User: What surface does this 63-residue minibinder cover on its target, a YqcC-like domain-containing protein?

Target: MLKIESELKKRRLILPLLTALEDELRNKGLWQEIKPDQQALDSREPFAIDSLSFVQWLQFIFLDKMAKLVRLPQPLPSGMQVLPMAQEYFKSLPVNSAEITDIIGRIDLLFSE

Starting binder: MDDLTPEEQLAEIMRELFEGFQRVKRRLAAGMTPEERRELTRRQRPWFDYVRENYPDFEVDEE

Computed backbone of the complex, before any changes:
Amino acid sequence: MLKIESELKKRRLILPLLTALEDELRNKGLWQEIKPDQQALDSREPFAIDSLSFVQWLQFIFLDKMAKLVRLPQPLPSGMQVLPMAQEYFKSLPVNSAEITDIIGRIDLLFSE
Amino acid sequence: MDDLTPEEQLAEIMRELFEGFQRVKRRLAAGMTPEERRELTRRQRPWFDYVRENYPDFEVDEE
């Protein structure tokens, strides 16, 4: 009962947060209109440190996969912590990331159980 | 592919998500001090523990 209510709340809240994250990425000029090639997105290259930036992962993997994940009947994963990477990525950039990191923190909180 | 159960679909989603997550973490960590890397790992340990427990066939490198 309580577990079911918590899951329904997470599913209802996640999609608007994903949309808000996309909107903030666009507003800050961080949205890439041209998709990286498949080699850059391919996880088979563990030594290709330069092939995938944090915001590319957010845009081309995280947003897409999270939206698909919430449509499945399976329980949502637990423990995901994206916020630390966001804080590090934006630390030295001349971008006001407050809205972006707030949204990411709220997503992390939904997956903290 | 079209035959995947919801459980198998979730596993593939998690694989792609997690493999990318680790690549991004390694890229960010390369520019960090040892103490900063330890703190990042500490904050993300619950996620790595979850993946190890629920997806034992995934390659996990939390450094």

Expert: It covers a largely hydrophobic helical face, including target Phe54, Trp57, Leu69 and Met85, bordered by loops and by charged residues such as Lys65 and Glu88. The binder's first helix lies across this face, while its second follows the target from Pro77 to Pro84. The structures are computed rather than measured, so every effect on binding is a prediction.

User: Which direction does binding move with Phe21→Asn and Leu28→Ile in the binder's first helix?

Expert: Downward, by prediction. Phe21 rests against target Trp57, Gln81, Val82 and Met85, whereas asparagine reaches only Met85. Ile28 trades target Glu88 and Tyr89 for Phe54. A small polar group probably suits this greasy patch poorly, though either replacement could contribute.

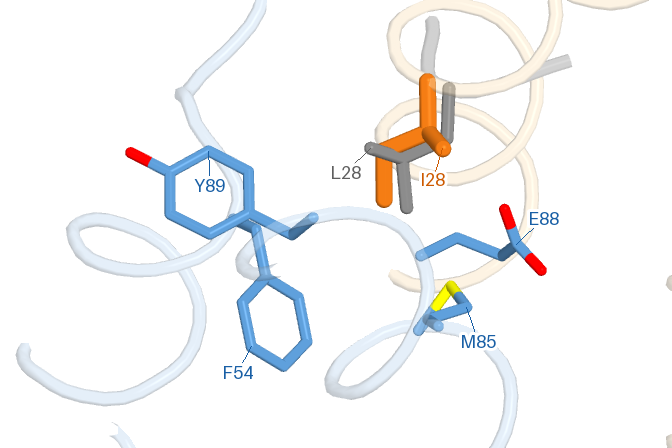
Leu28→Ile beside target Phe54, Met85, Glu88 and Tyr89, with the old side chain gray, the new one orange and target residues blue. These views use one predicted model apiece and draw its polar contacts as dashes; some don't hold up in repeat predictions, and the text doesn't count them.

User: How does binding shift, if at all, with Gln9→Phe, Val24→Ile and Arg27→Met?

Expert: Predicted binding hardly shifts, so the starting design remains the reference. Phe9 still meets target Leu72, and Ile24 keeps Phe54, Trp57 and Met85 while losing Leu52. Met27 gives up arginine's hydrogen bonds to the backbone of target Asp50 and Leu52, suggesting that they are dispensable or their loss is offset.

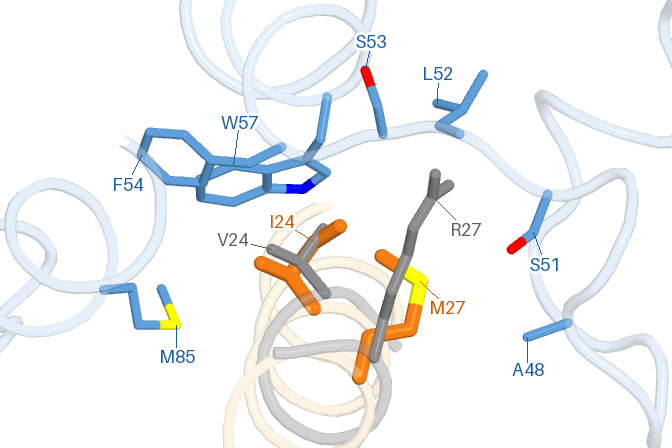
Val24→Ile and Arg27→Met near target Leu52, Ser53, Phe54, Trp57 and Met85.

User: Would a candidate with Glu16→Gln, Phe21→Pro and Leu28→Ile be preferred over the reference?

Expert: No, the reference is predicted to bind far better. Gln16 turns a salt bridge with target Lys65 into a hydrogen bond, Pro21 retains only target Trp57, and Ile28 leaves Met85. Proline also lacks the backbone hydrogen that a helix relies on, so it may unsettle the first helix.

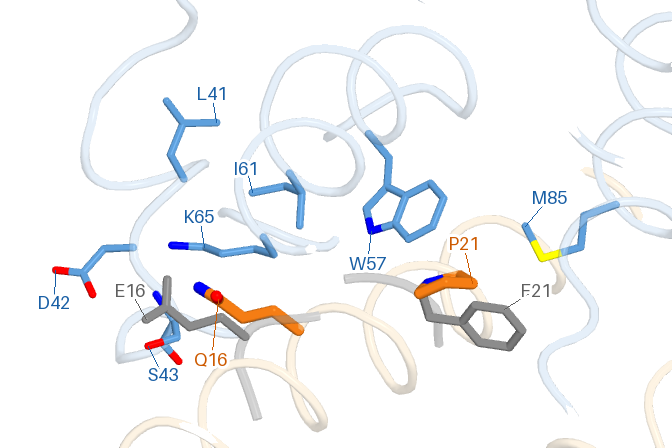
Glu16→Gln and Phe21→Pro with target Trp57, Ile61, Lys65 and Met85.

User: Which way does binding go with Gln9→Tyr, Arg23→Tyr and Arg27→Ile?

Expert: Nowhere; it stays about flat in the model. Tyr9 remains against target Leu72. Tyr23 leans on target Ser51 and Leu52 without arginine's hydrogen bonds, and Ile27 has no lasting contact. The bonds from these first-helix arginines appear expendable, though new packing, such as binder Leu17 against target Trp57, may compensate.

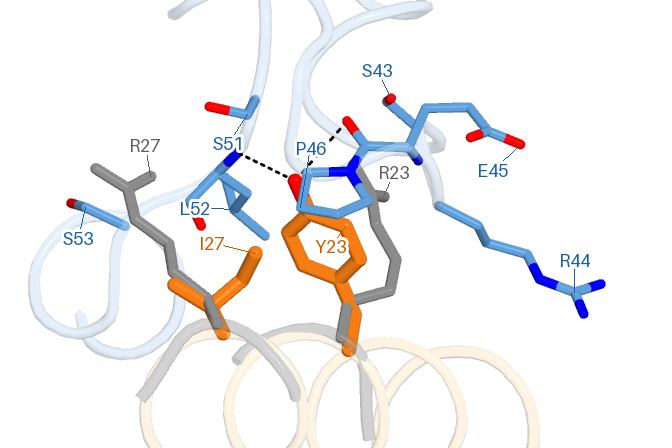
Arg23→Tyr and Arg27→Ile near target Ser43 to Pro46 and Ser51 to Ser53.

User: Can you tell me how binding shifts with Phe21→Leu and Trp47→Tyr?

Expert: It shifts downward in the prediction. Leu21 holds target Trp57 and Met85 but misses Gln81 and Val82. On the second helix, Tyr47 touches target Met80 and Gln81, giving up tryptophan's contacts from Pro77 to Gly79, including a backbone hydrogen bond. This candidate alone cannot separate the two effects.

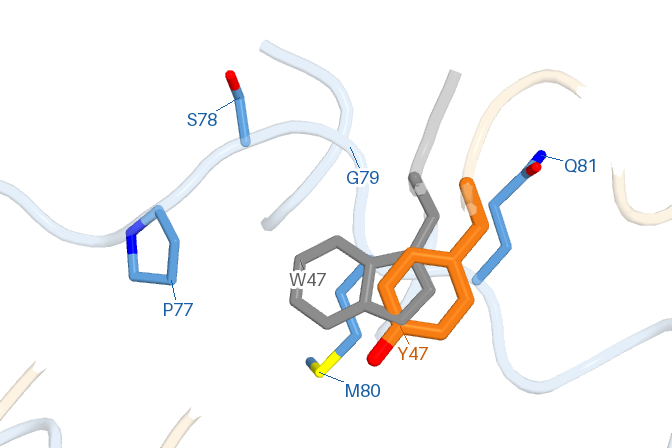
Trp47→Tyr beside the target loop from Pro77 to Gln81.

User: Would Leu40→Ile with Trp47→Leu be preferred for engaging the target?

Expert: No, neither this candidate nor the reference is expected to bind better. On the second helix, Ile40 keeps target Pro84 and adds Met85. Leu47 loses target Pro77, Ser78 and Met80 but preserves the backbone hydrogen bond with Gly79, so a large ring seems unnecessary here.

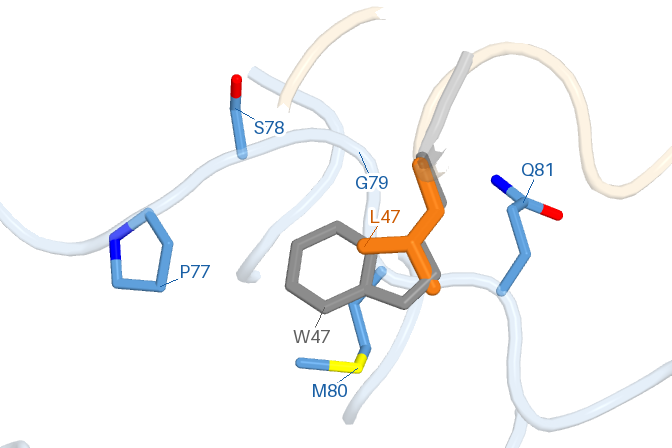
Trp47→Leu alongside target Pro77, Ser78, Gly79, Met80 and Gln81.

User: Where does binding move with Phe21→Leu and Arg26→Lys?

Expert: Downward, as modelled. Leu21 again loses target Gln81 and Val82, although it picks up Phe54. Lys26 reaches target Pro46, where arginine had no stable partner. Both leucine candidates fall behind with different companions, which suggests that phenylalanine's broad ring fills this site better.

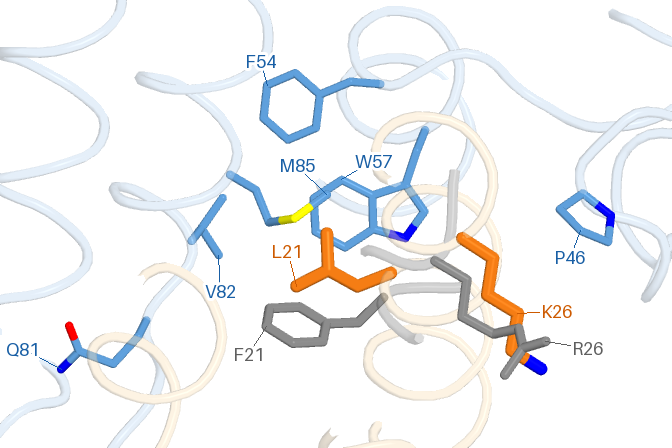
Phe21→Leu and Arg26→Lys with target Pro46, Phe54, Trp57, Gln81, Val82 and Met85.

User: Does binding shift with Ile13→Leu and Glu19→Asp in the first helix?

Expert: Predicted binding shifts upward, and this candidate becomes the reference. Leu13 meets the same target residues as isoleucine: Lys65, Lys68 and Leu69. Position 19 goes from grazing target Ser43 to grazing Arg44. Nearby, binder Leu17 settles against target Trp57 and leaves Lys65 and Met66. Leucine favors helices more than isoleucine does, which may help, but the contacts offer no clear explanation.

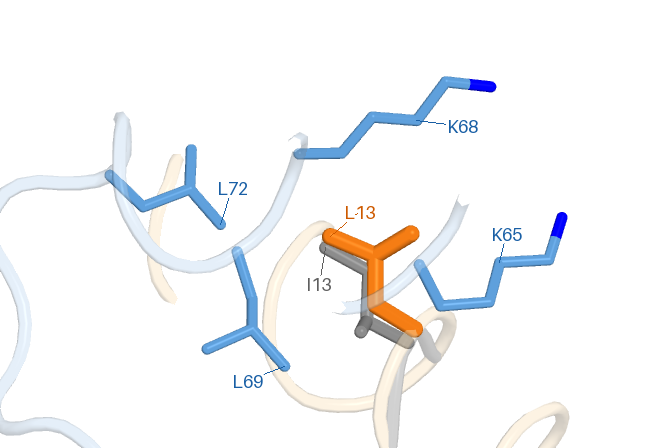
Ile13→Leu among target Lys65, Lys68, Leu69 and Leu72.

User: Would adding Gly20→Tyr and Trp47→Thr be preferred over this new reference?

Expert: No, the reference has better computed binding. Gly20 only brushes target Leu52 and Trp57, while tyrosine presses on both, adds Ile61 and bonds to the Leu41 backbone. Thr47 hydrogen-bonds to the backbone of target Gly79 and Gln81 but loses Pro77 and Ser78. Binder Leu17 also loses its packing against Trp57, so the added bulk may disturb the neighboring fit.

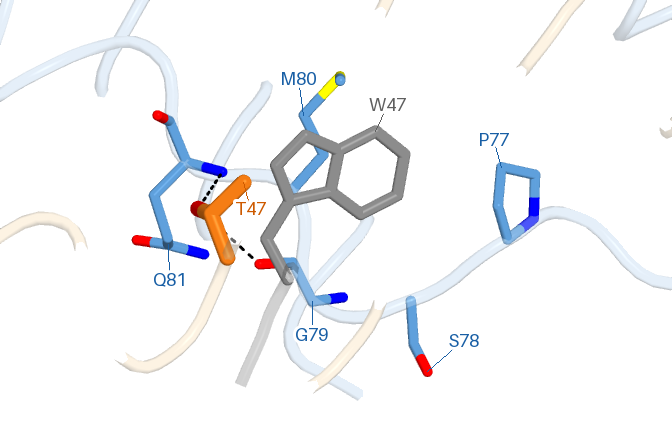
Trp47→Thr next to target residues Pro77 through Gln81.

User: Which direction does binding take with Pro6→His, Arg23→Tyr and Val24→Phe?

Expert: Downward, according to the model. His6 adds target Leu72 and Gln74, while Tyr23 loses the hydrogen bond to the target's Ala40 backbone. Phe24 gains target Ile49 and Ser53 but leaves Met85. Binder Leu17 and Phe21 both come away from target Trp57, perhaps because a ring at 24 is too bulky.

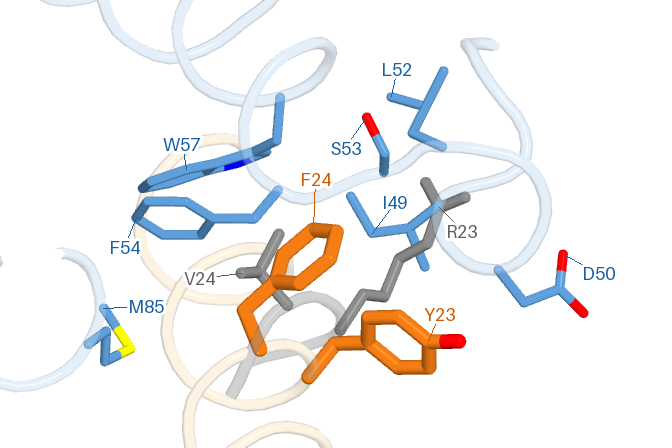
Val24→Phe and Arg23→Tyr near target Ile49, Asp50, Leu52, Phe54 and Trp57.

User: How does binding respond to Leu10→Gln, Arg27→Lys and Gly31→Arg?

Expert: It shifts upward in the prediction, and all three replacements join the reference. Gln10 keeps target Leu69 and Gln74, loses Leu72 and adds a hydrogen bond to the Pro75 backbone. Lys27 exchanges target Leu52 and Ser53 for Ser51. At the end of the first helix, where glycine scarcely reached target Glu88, Arg31 forms a salt bridge with it and hydrogen-bonds to its backbone and to Ser92. These polar links at the rim plausibly help, though no replacement is tested alone.

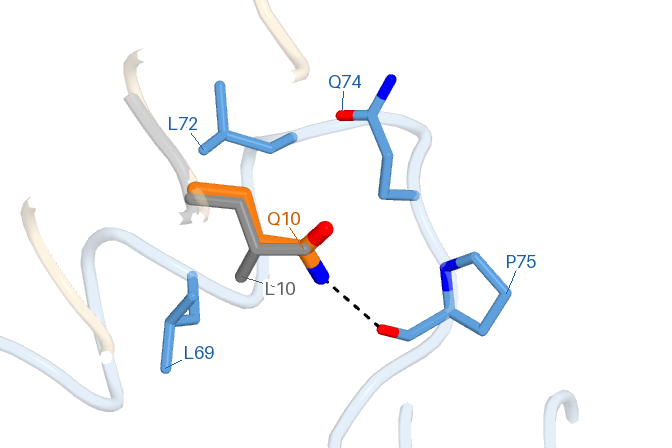
Leu10→Gln with target Leu69, Leu72, Gln74 and Pro75.

User: Would Met14→Val, Gln44→Ser and Trp47→Leu be favored over that reference?

Expert: No, the reference is expected to bind better. Val14 hardly reaches target Leu69 and Pro77, which methionine covers, and Ser44 loses the hydrogen bond to the target's Gln81 backbone. Leu47 contacts only target Gly79. Since Leu47 is tolerated in an earlier candidate, shortening 14 or 44 is the likelier cause.

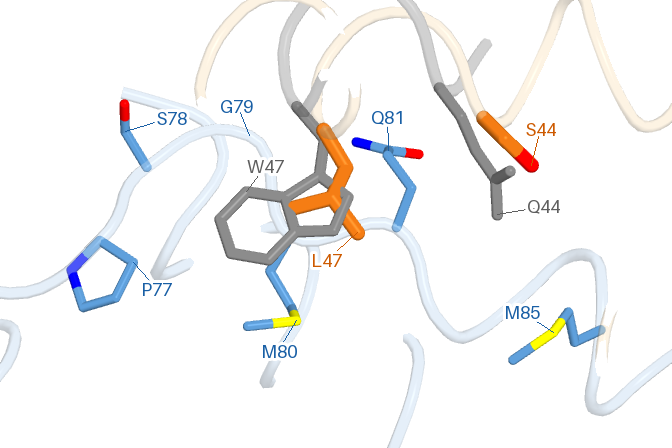
Trp47→Leu and Gln44→Ser beside target Pro77 to Gln81 and Met85.

User: Which way does binding move with Trp47→Phe and Tyr55→Phe?

Expert: Nowhere; computed binding stays roughly level. Phe47 keeps target Gly79 and Met80 while losing Pro77, and binder position 55, in a loop, has no persistent contact either way. The smaller ring appears sufficient, but the reference stays.

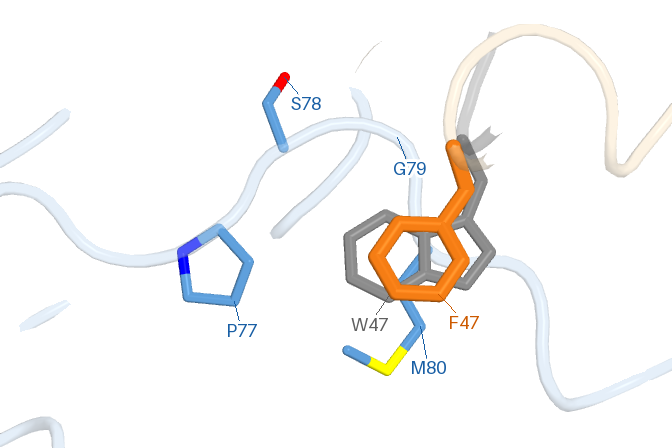
Trp47→Phe with target Pro77, Ser78, Gly79 and Met80.

User: What shift, if any, comes with Leu17→Gly, Val24→Ile and Tyr50→Arg?

Expert: Predicted binding shifts far downward. Gly17 keeps a backbone hydrogen bond to target Trp57 but loses leucine's packing against Trp57 and Phe62. Ile24 adds target Ser53, while Arg50 bonds to Ser78 and leaves Pro77. Binder Arg31 also loses its salt bridge. With Ile24 tolerated earlier, suspicion falls on glycine, which empties a hydrophobic site and loosens helices, although Arg50 may contribute.

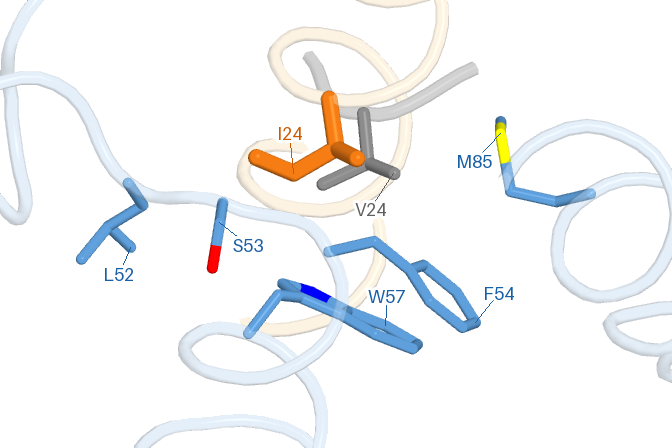
Val24→Ile among target Leu52, Ser53, Phe54, Trp57 and Met85.

User: Would Trp47→Phe with Asp61→Thr be preferred over the reference?

Expert: No, neither is predicted to bind better. Phe47 again lies against target Gly79 and Met80 without Pro77. Binder loop position 61 has no regular partner on the target before or after, so its charge probably matters little.

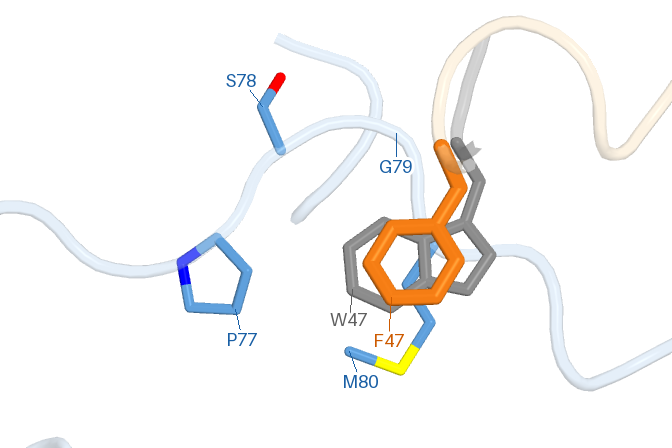
Trp47→Phe beside the target loop from Pro77 to Met80.

User: Where does binding go with Asp3→Gly and Trp47→Phe?

Expert: It stays essentially flat in the model. Neither aspartate nor glycine at binder loop position 3 holds on to the target. Phe47 keeps target Gly79 and Met80, again suggesting that tryptophan's reach to Pro77 adds little.

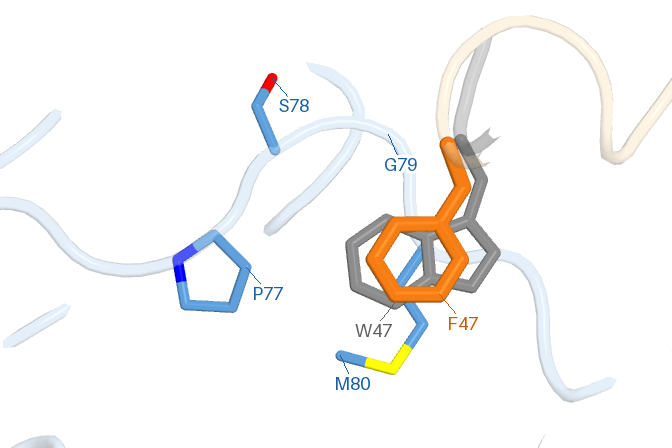
Trp47→Phe near target residues Pro77 through Met80.

User: Which design comes out best overall?

Expert: The predictions favor the one carrying Leu10→Gln, Ile13→Leu, Glu19→Asp, Arg27→Lys and Gly31→Arg. It is expected to bind better than the starting design, and its interface is modelled with confidence.

Final binder: MDDLTPEEQQAELMRELFDGFQRVKRKLAARMTPEERRELTRRQRPWFDYVRENYPDFEVDEE

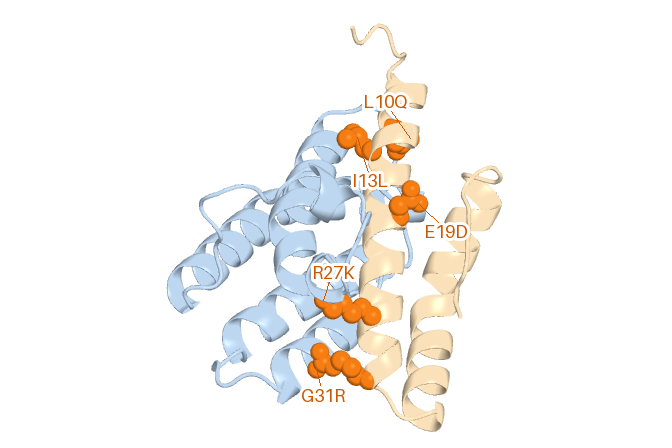
The whole final complex, with the target pale blue, the binder pale orange and side chains that differ from the start as orange spheres.

User: What does this target want from a binder?

Expert: The predictions favor a hydrophobic center around target Trp57, built from binder Leu17, an aromatic Phe21 and a modest valine or isoleucine at 24. Binder Leu13 and Met14 extend it toward target Leu69, and Leu28 toward Met85 and Tyr89. Around it, they favor polar side chains long enough to reach a partner: Gln10 to the target's Pro75 backbone, Arg31 to Glu88 and Ser92, and Gln44 to the Gln81 backbone. Binder positions 9 and 27 look permissive, and 47 accepts tryptophan, phenylalanine and possibly leucine.

They disfavor candidates with glycine or proline in place of the central hydrophobic residues, a smaller side chain at 21, large rings at 20 or 24, or shorter side chains at both 14 and 44. Because the replacements come in groups, each preference is an inference, and the best supported is keeping phenylalanine at 21.